Q: The target is the bacterial arsenite efflux transporter metallochaperone ArsD: MSKVSLYEPAMCCDTGVCGPGVDTELLRVSSIIQTLEKTDGVEVERFNLTGNPGAFVENAKIGELLQSKGADILPVVLLDGEIVKMAGYPSNEEFSVYTGINFSEGKKEQQANNCCSPSSGCC

The starting nanobody, numbered sequentially along its chain: EVQLVESGGGLVQPGGSLRLSCAASGSIGSINREAWYRQAPGKGRELVAGIARSGRTGYADSVKGRFTISRDNAKNTLYLQMNSLRPEDTAVYYCAFLIFDYEEGSSVLYWGQGTLVTVSS

A: All structures and binding effects here are computed rather than measured, and may be mistaken.

Q: The first trial is Arg53→Lys in the binder's CDR2, where arginine packs against target Glu82 and forms a salt bridge with it. What happens?

A: Predicted affinity is about the same. Lysine keeps both interactions, probably because it too is long and positively charged. The starting design remains the running best.

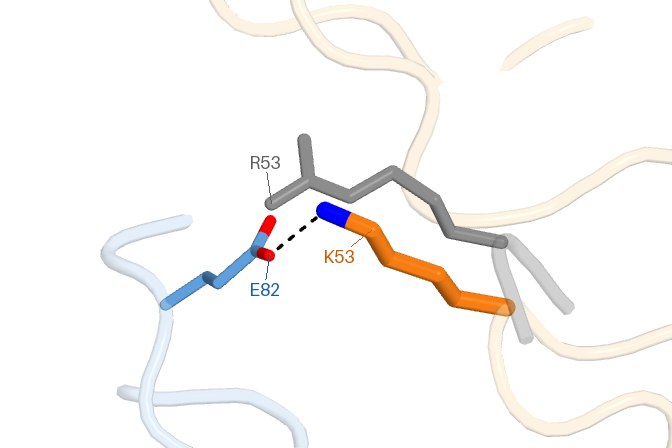
Arg53→Lys beside Glu82, with the old side chain in gray, the new one in orange and target residues in blue. Dashes in these pictures mark polar contacts in a single prediction; the text counts only contacts that most of the models share.

Q: In CDR3, Leu109 rests against Glu94 and Val97 on a target helix. What does Leu109→Phe do?

A: Predicted affinity decreases, and the mutation is dropped. The variant has no reliable placement on the target, so its contacts are unknown. A rigid ring may fit the helix less well than leucine.

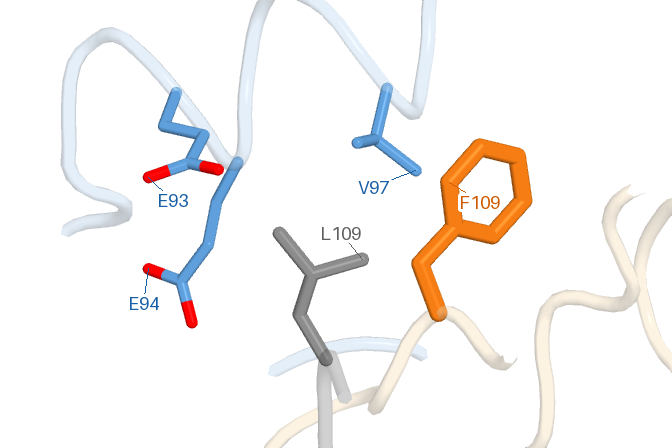
Leu109→Phe with target Glu93, Glu94 and Val97.

Q: Ser107, also in CDR3, touches target Val84 and shares a backbone hydrogen bond with it. How does Ser107→Val fare?

A: It is predicted to bind worse and is set aside. No dependable binding arrangement emerges. Valine branches at its beta carbon, which might crowd the neighboring backbones.

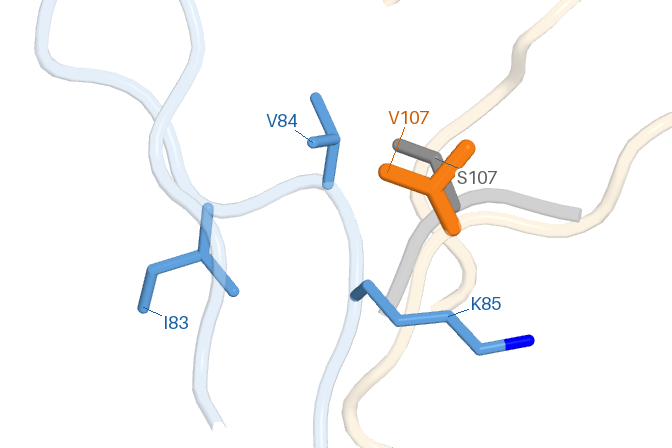
Ser107→Val with target Ile83, Val84 and Lys85.

Q: Arg33 in CDR1 forms a salt bridge with target Asp80, lies against Leu79, and hydrogen bonds to Ser2 and the Tyr98 backbone. What about Arg33→Glu?

A: That gives a predicted loss, so arginine stays. The modelled complex becomes uncertain. Glutamate cannot donate arginine's hydrogen bonds, and its negative charge would probably be unwelcome near Asp80.

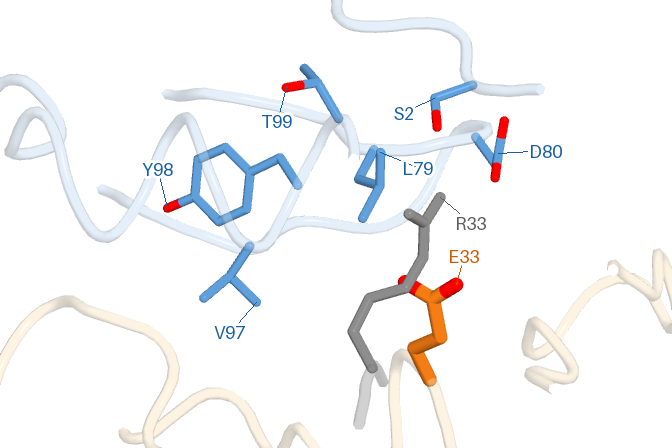
Arg33→Glu with target Ser2, Leu79, Asp80, Val97, Tyr98 and Thr99.

Q: Gly105 in CDR3 only grazes target Ile83 and Met86. What comes of Gly105→Tyr?

A: The prediction hardly moves, and glycine is kept. Tyrosine contacts target Ile73, Met86 and Ala87 and makes a backbone hydrogen bond with Met86, while binder Phe100 meets target Lys85. These contacts do not explain the lack of a gain.

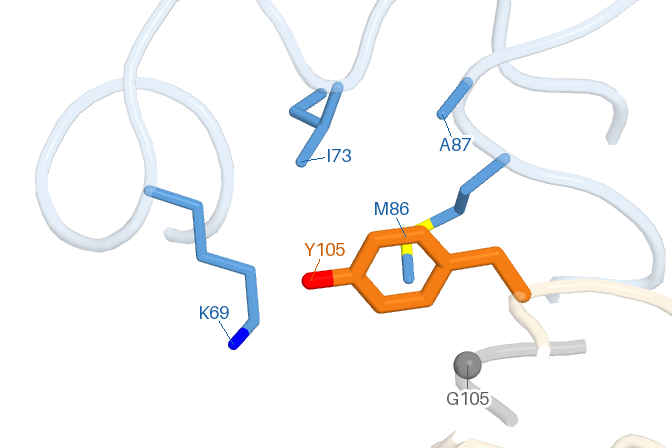
Gly105→Tyr with target Lys69, Ile73, Met86 and Ala87, the old binder superimposed on the new pose.

Q: Arg33→Pro replaces the binder arginine that reaches target Ser2, Leu79, Asp80 and Tyr98. How does it compare?

A: It comes out behind in the prediction and is discarded. Its position on the target is unresolved. Proline lacks arginine's reach and hydrogen bond donors, and may also strain CDR1.

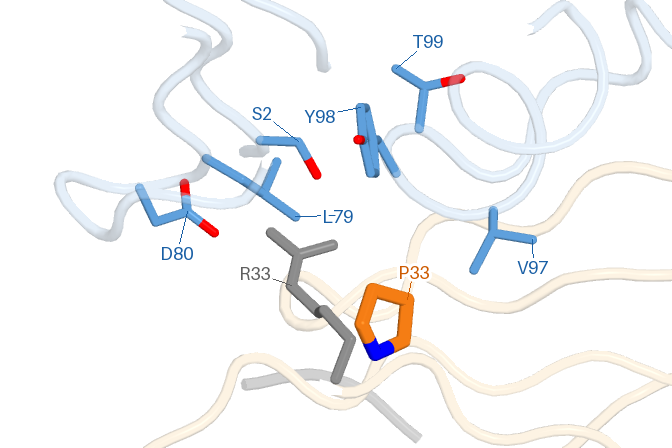
Arg33→Pro with target Ser2, Leu79, Asp80, Val97, Tyr98 and Thr99.

Q: Leu109→Val shortens the binder side chain lying on target Glu94 and Val97. What is the result?

A: The variant is expected to be a weaker binder, so leucine stays. There is no trustworthy pose to inspect. With both a larger and a smaller hydrophobic residue falling short, shape seems to matter here.

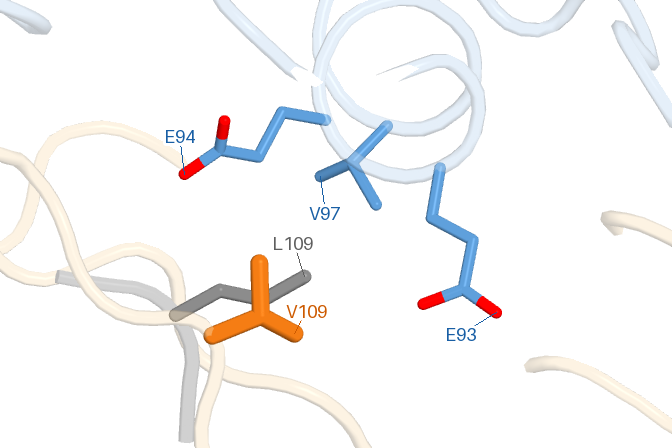
Leu109→Val with target Glu93, Glu94 and Val97.

Q: The binder's Leu98, in CDR3, nestles against the target's Val84 and Tyr98. What does Leu98→Pro bring?

A: A predicted loss, with no convincing docked arrangement, and it goes no further. Proline removes a backbone hydrogen bond donor and could distort the strand leading into CDR3.

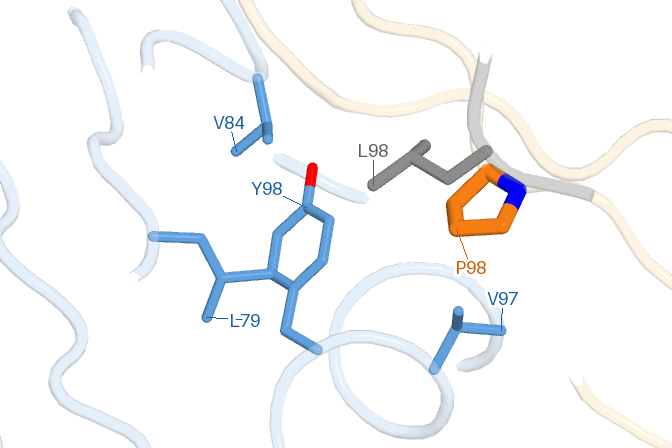
Leu98→Pro with target Leu79, Val84, Val97 and Tyr98, the variant superimposed on the earlier design's pose.

Q: And Leu98→Val, at that same contact with target Val84 and Tyr98?

A: Predicted binding is essentially level, and the running best stands. Valine keeps both partners, suggesting that a smaller hydrophobic residue suffices if it suits a strand. Binder Asn32 gains a hydrogen bond to target Glu82, while binder Ala35 and Leu47 meet target Val97 and Asn102, respectively. In exchange, binder Ser106 leaves target Lys85, and Ser107 loses its backbone bond to Val84.

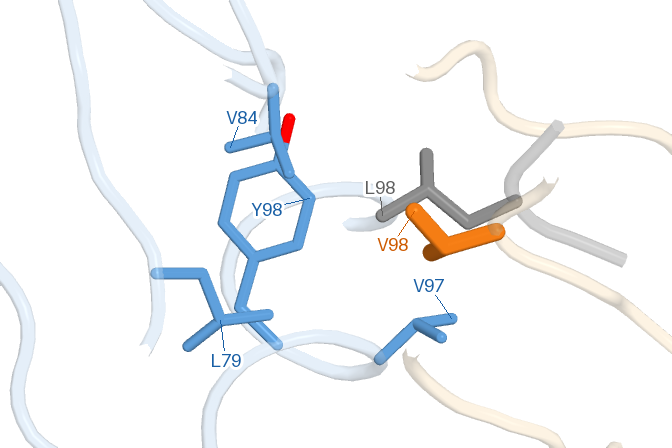
Leu98→Val with target Leu79, Val84, Val97 and Tyr98.

Q: Ser107→Ile changes the binder serine that touches target Val84 and pairs with its backbone. How does that go?

A: Predicted affinity decreases, so it is not adopted. The binder's placement is again doubtful. Isoleucine shares valine's beta branch, which supports the idea that bulk right beside the backbone fits poorly.

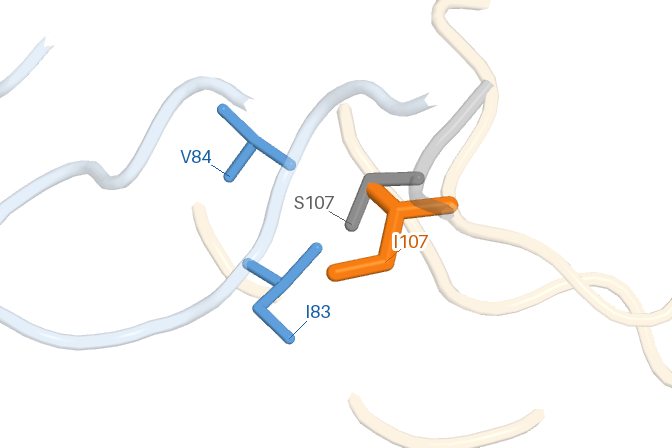
Ser107→Ile with target Ile83 and Val84.

Q: Arg56 in CDR2 leans on target Met1. What is the effect of Arg56→Gln?

A: The two designs are roughly tied in the prediction, and arginine is retained. Glutamine hydrogen bonds to the Met1 backbone, and binder Asn32 to target Glu82. The positive charge seems dispensable at this end of the target chain.

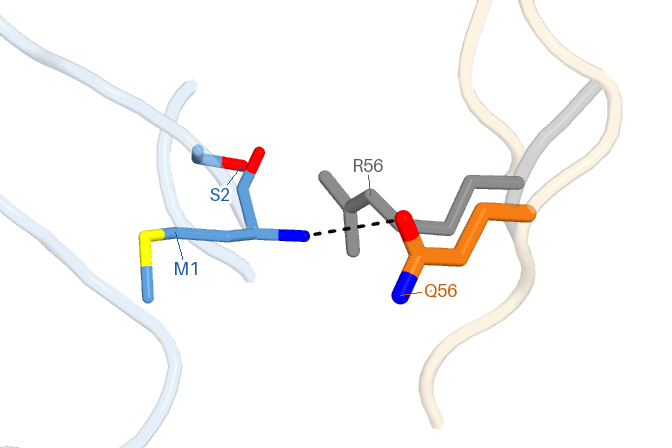
Arg56→Gln with target Met1 and Ser2.

Q: Arg33→Met puts a long, neutral binder side chain where arginine meets target Ser2, Leu79, Asp80 and Tyr98. What follows?

A: It is predicted to bind worse and is left behind. No pose is well supported. Length alone appears insufficient, since methionine, like glutamate and proline, lacks arginine's charged, hydrogen-bond-donating tip.

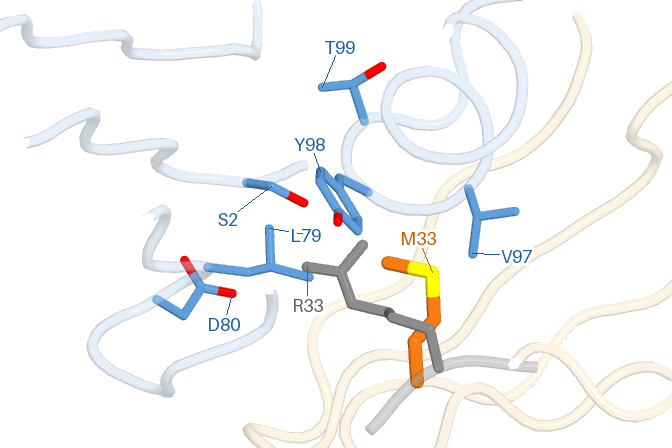
Arg33→Met with target Ser2, Leu79, Asp80, Val97, Tyr98 and Thr99.

Q: Ser107→Tyr places an aromatic ring at the binder position that touches and backbone-bonds to target Val84. Where does it land?

A: It comes out far ahead in the prediction and becomes the running best. Tyrosine lies against target Glu82 and Val84, and its backbone now pairs with Ile83. Binder Arg33 gains contact with target Val97, and binder Leu47 touches target Ser96 and makes a backbone hydrogen bond to Asn102. Binder Ser106 lets go of target Lys85. Unlike valine and isoleucine, tyrosine has no beta branch, so it may cover the target strand without crowding the backbone.

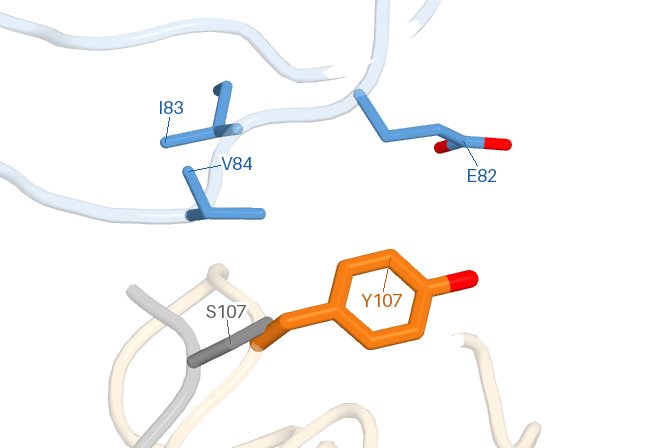
Ser107→Tyr with target Glu82, Ile83 and Val84.

Q: With Tyr107 in place, binder Arg53 only brushes target Glu82. What does Arg53→Asn do?

A: Predicted affinity is little changed, and the running best keeps arginine. Asparagine makes no lasting target contact, and binder Arg45 loses its salt bridge to target Glu93. Neither arginine's contact seems essential in this design.

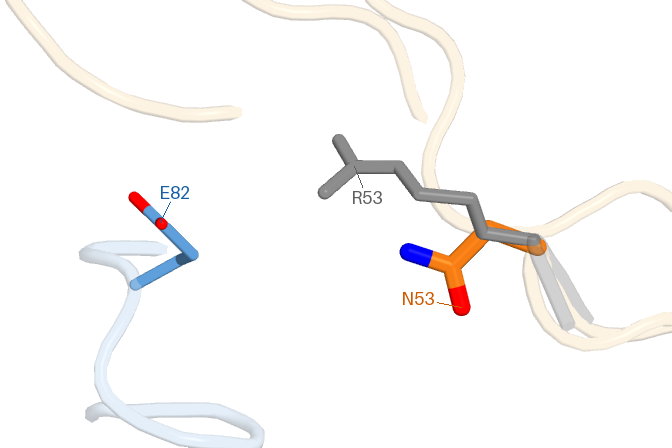
Arg53→Asn with target Glu82.

Q: Gly58 in CDR2 has no consistent contact with the target. What about Gly58→Phe?

A: There is a large predicted gain, and this variant, carrying Tyr107 and Phe58, is the new running best. The ring settles on target Gly100, whose lack of a side chain probably leaves backbone open to a flat partner. Binder Arg33 gains a hydrogen bond to the target's Val97 backbone, giving up Leu79 and the Asp80 salt bridge. Binder Tyr37 stops packing against Val97.

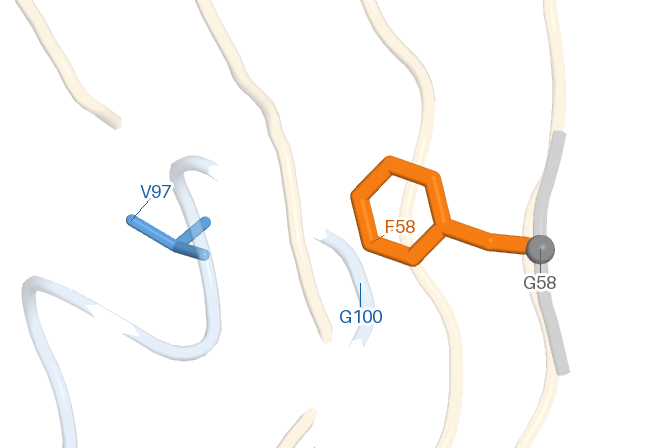
Gly58→Phe with target Val97 and Gly100.

Q: Phe58→Ile swaps the binder ring on target Gly100 for a branched chain. How does it compare?

A: It is expected to be a much weaker binder, so Phe58 stays. Isoleucine still touches Gly100. Binder Arg33 returns to target Leu79 and Asp80 but loses its bonds to the Val97 and Tyr98 backbones, while binder Tyr37 again rests on Val97. The flat ring may support an orientation that favors those hydrogen bonds, which the salt bridge apparently cannot replace.

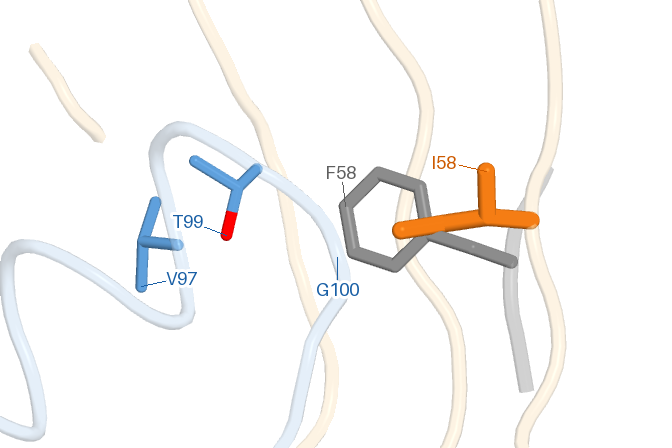
Phe58→Ile with target Val97, Thr99 and Gly100.

Q: Leu109→Gly removes the binder side chain that sits on target Glu94 and Val97. What happens?

A: Predicted affinity decreases sharply, and leucine is kept. Glycine makes no sustained target contact. Binder Arg33 regains target Leu79, and binder Arg45 packs and forms a salt bridge with target Glu93, but these seem a poor substitute for leucine's fit against the helix.

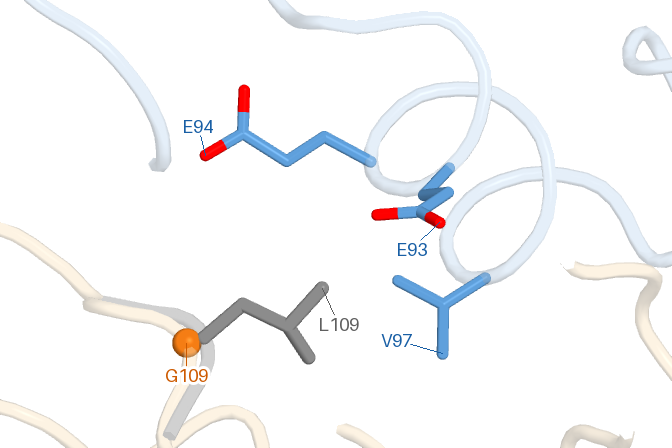
Leu109→Gly with target Glu93, Glu94 and Val97.

Q: Which design is best overall?

A: The one carrying Gly58→Phe/Ser107→Tyr. It is predicted to bind far better than the starting design, and its interface is modelled with confidence.

Its sequence is: EVQLVESGGGLVQPGGSLRLSCAASGSIGSINREAWYRQAPGKGRELVAGIARSGRTFYADSVKGRFTISRDNAKNTLYLQMNSLRPEDTAVYYCAFLIFDYEEGSYVLYWGQGTLVTVSS

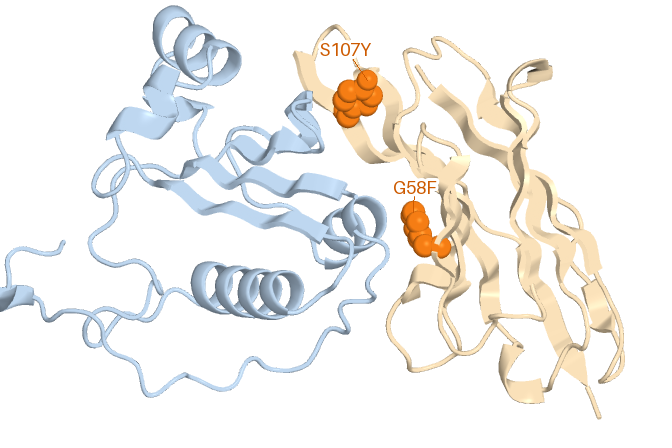
The final complex, with the target in pale blue, the binder in pale orange and the side chains that differ from the start as orange spheres.

Q: What does this target want from a binder?

A: The predictions favor covering the target's strand at Glu82 to Val84, its helix at Glu93 to Tyr98, and the loop around Gly100. On the strand, they favor binder Tyr107, which packs on Glu82 and Val84, hydrogen bonds to Glu82 and pairs with the Ile83 backbone. Over Gly100, they favor the flat ring of binder Phe58.

On the helix, they favor binder Arg33, which hydrogen bonds to the Val97 and Tyr98 backbones as well as nearby Ser2, and binder Leu109 against Glu94 and Val97. Binder position 98 suits a modest hydrophobic side chain against target Tyr98. Framework residues Tyr37, Leu47 and Trp111 add contacts, though no trial changes them.

The substitutions tried at binder positions 53, 56 and 105 make little predicted difference, so extra contacts or salt bridges alone are a poor guide. The predictions disfavor beta-branched residues at 107, isoleucine at 58, proline at 98, and every replacement tried for Arg33 or Leu109.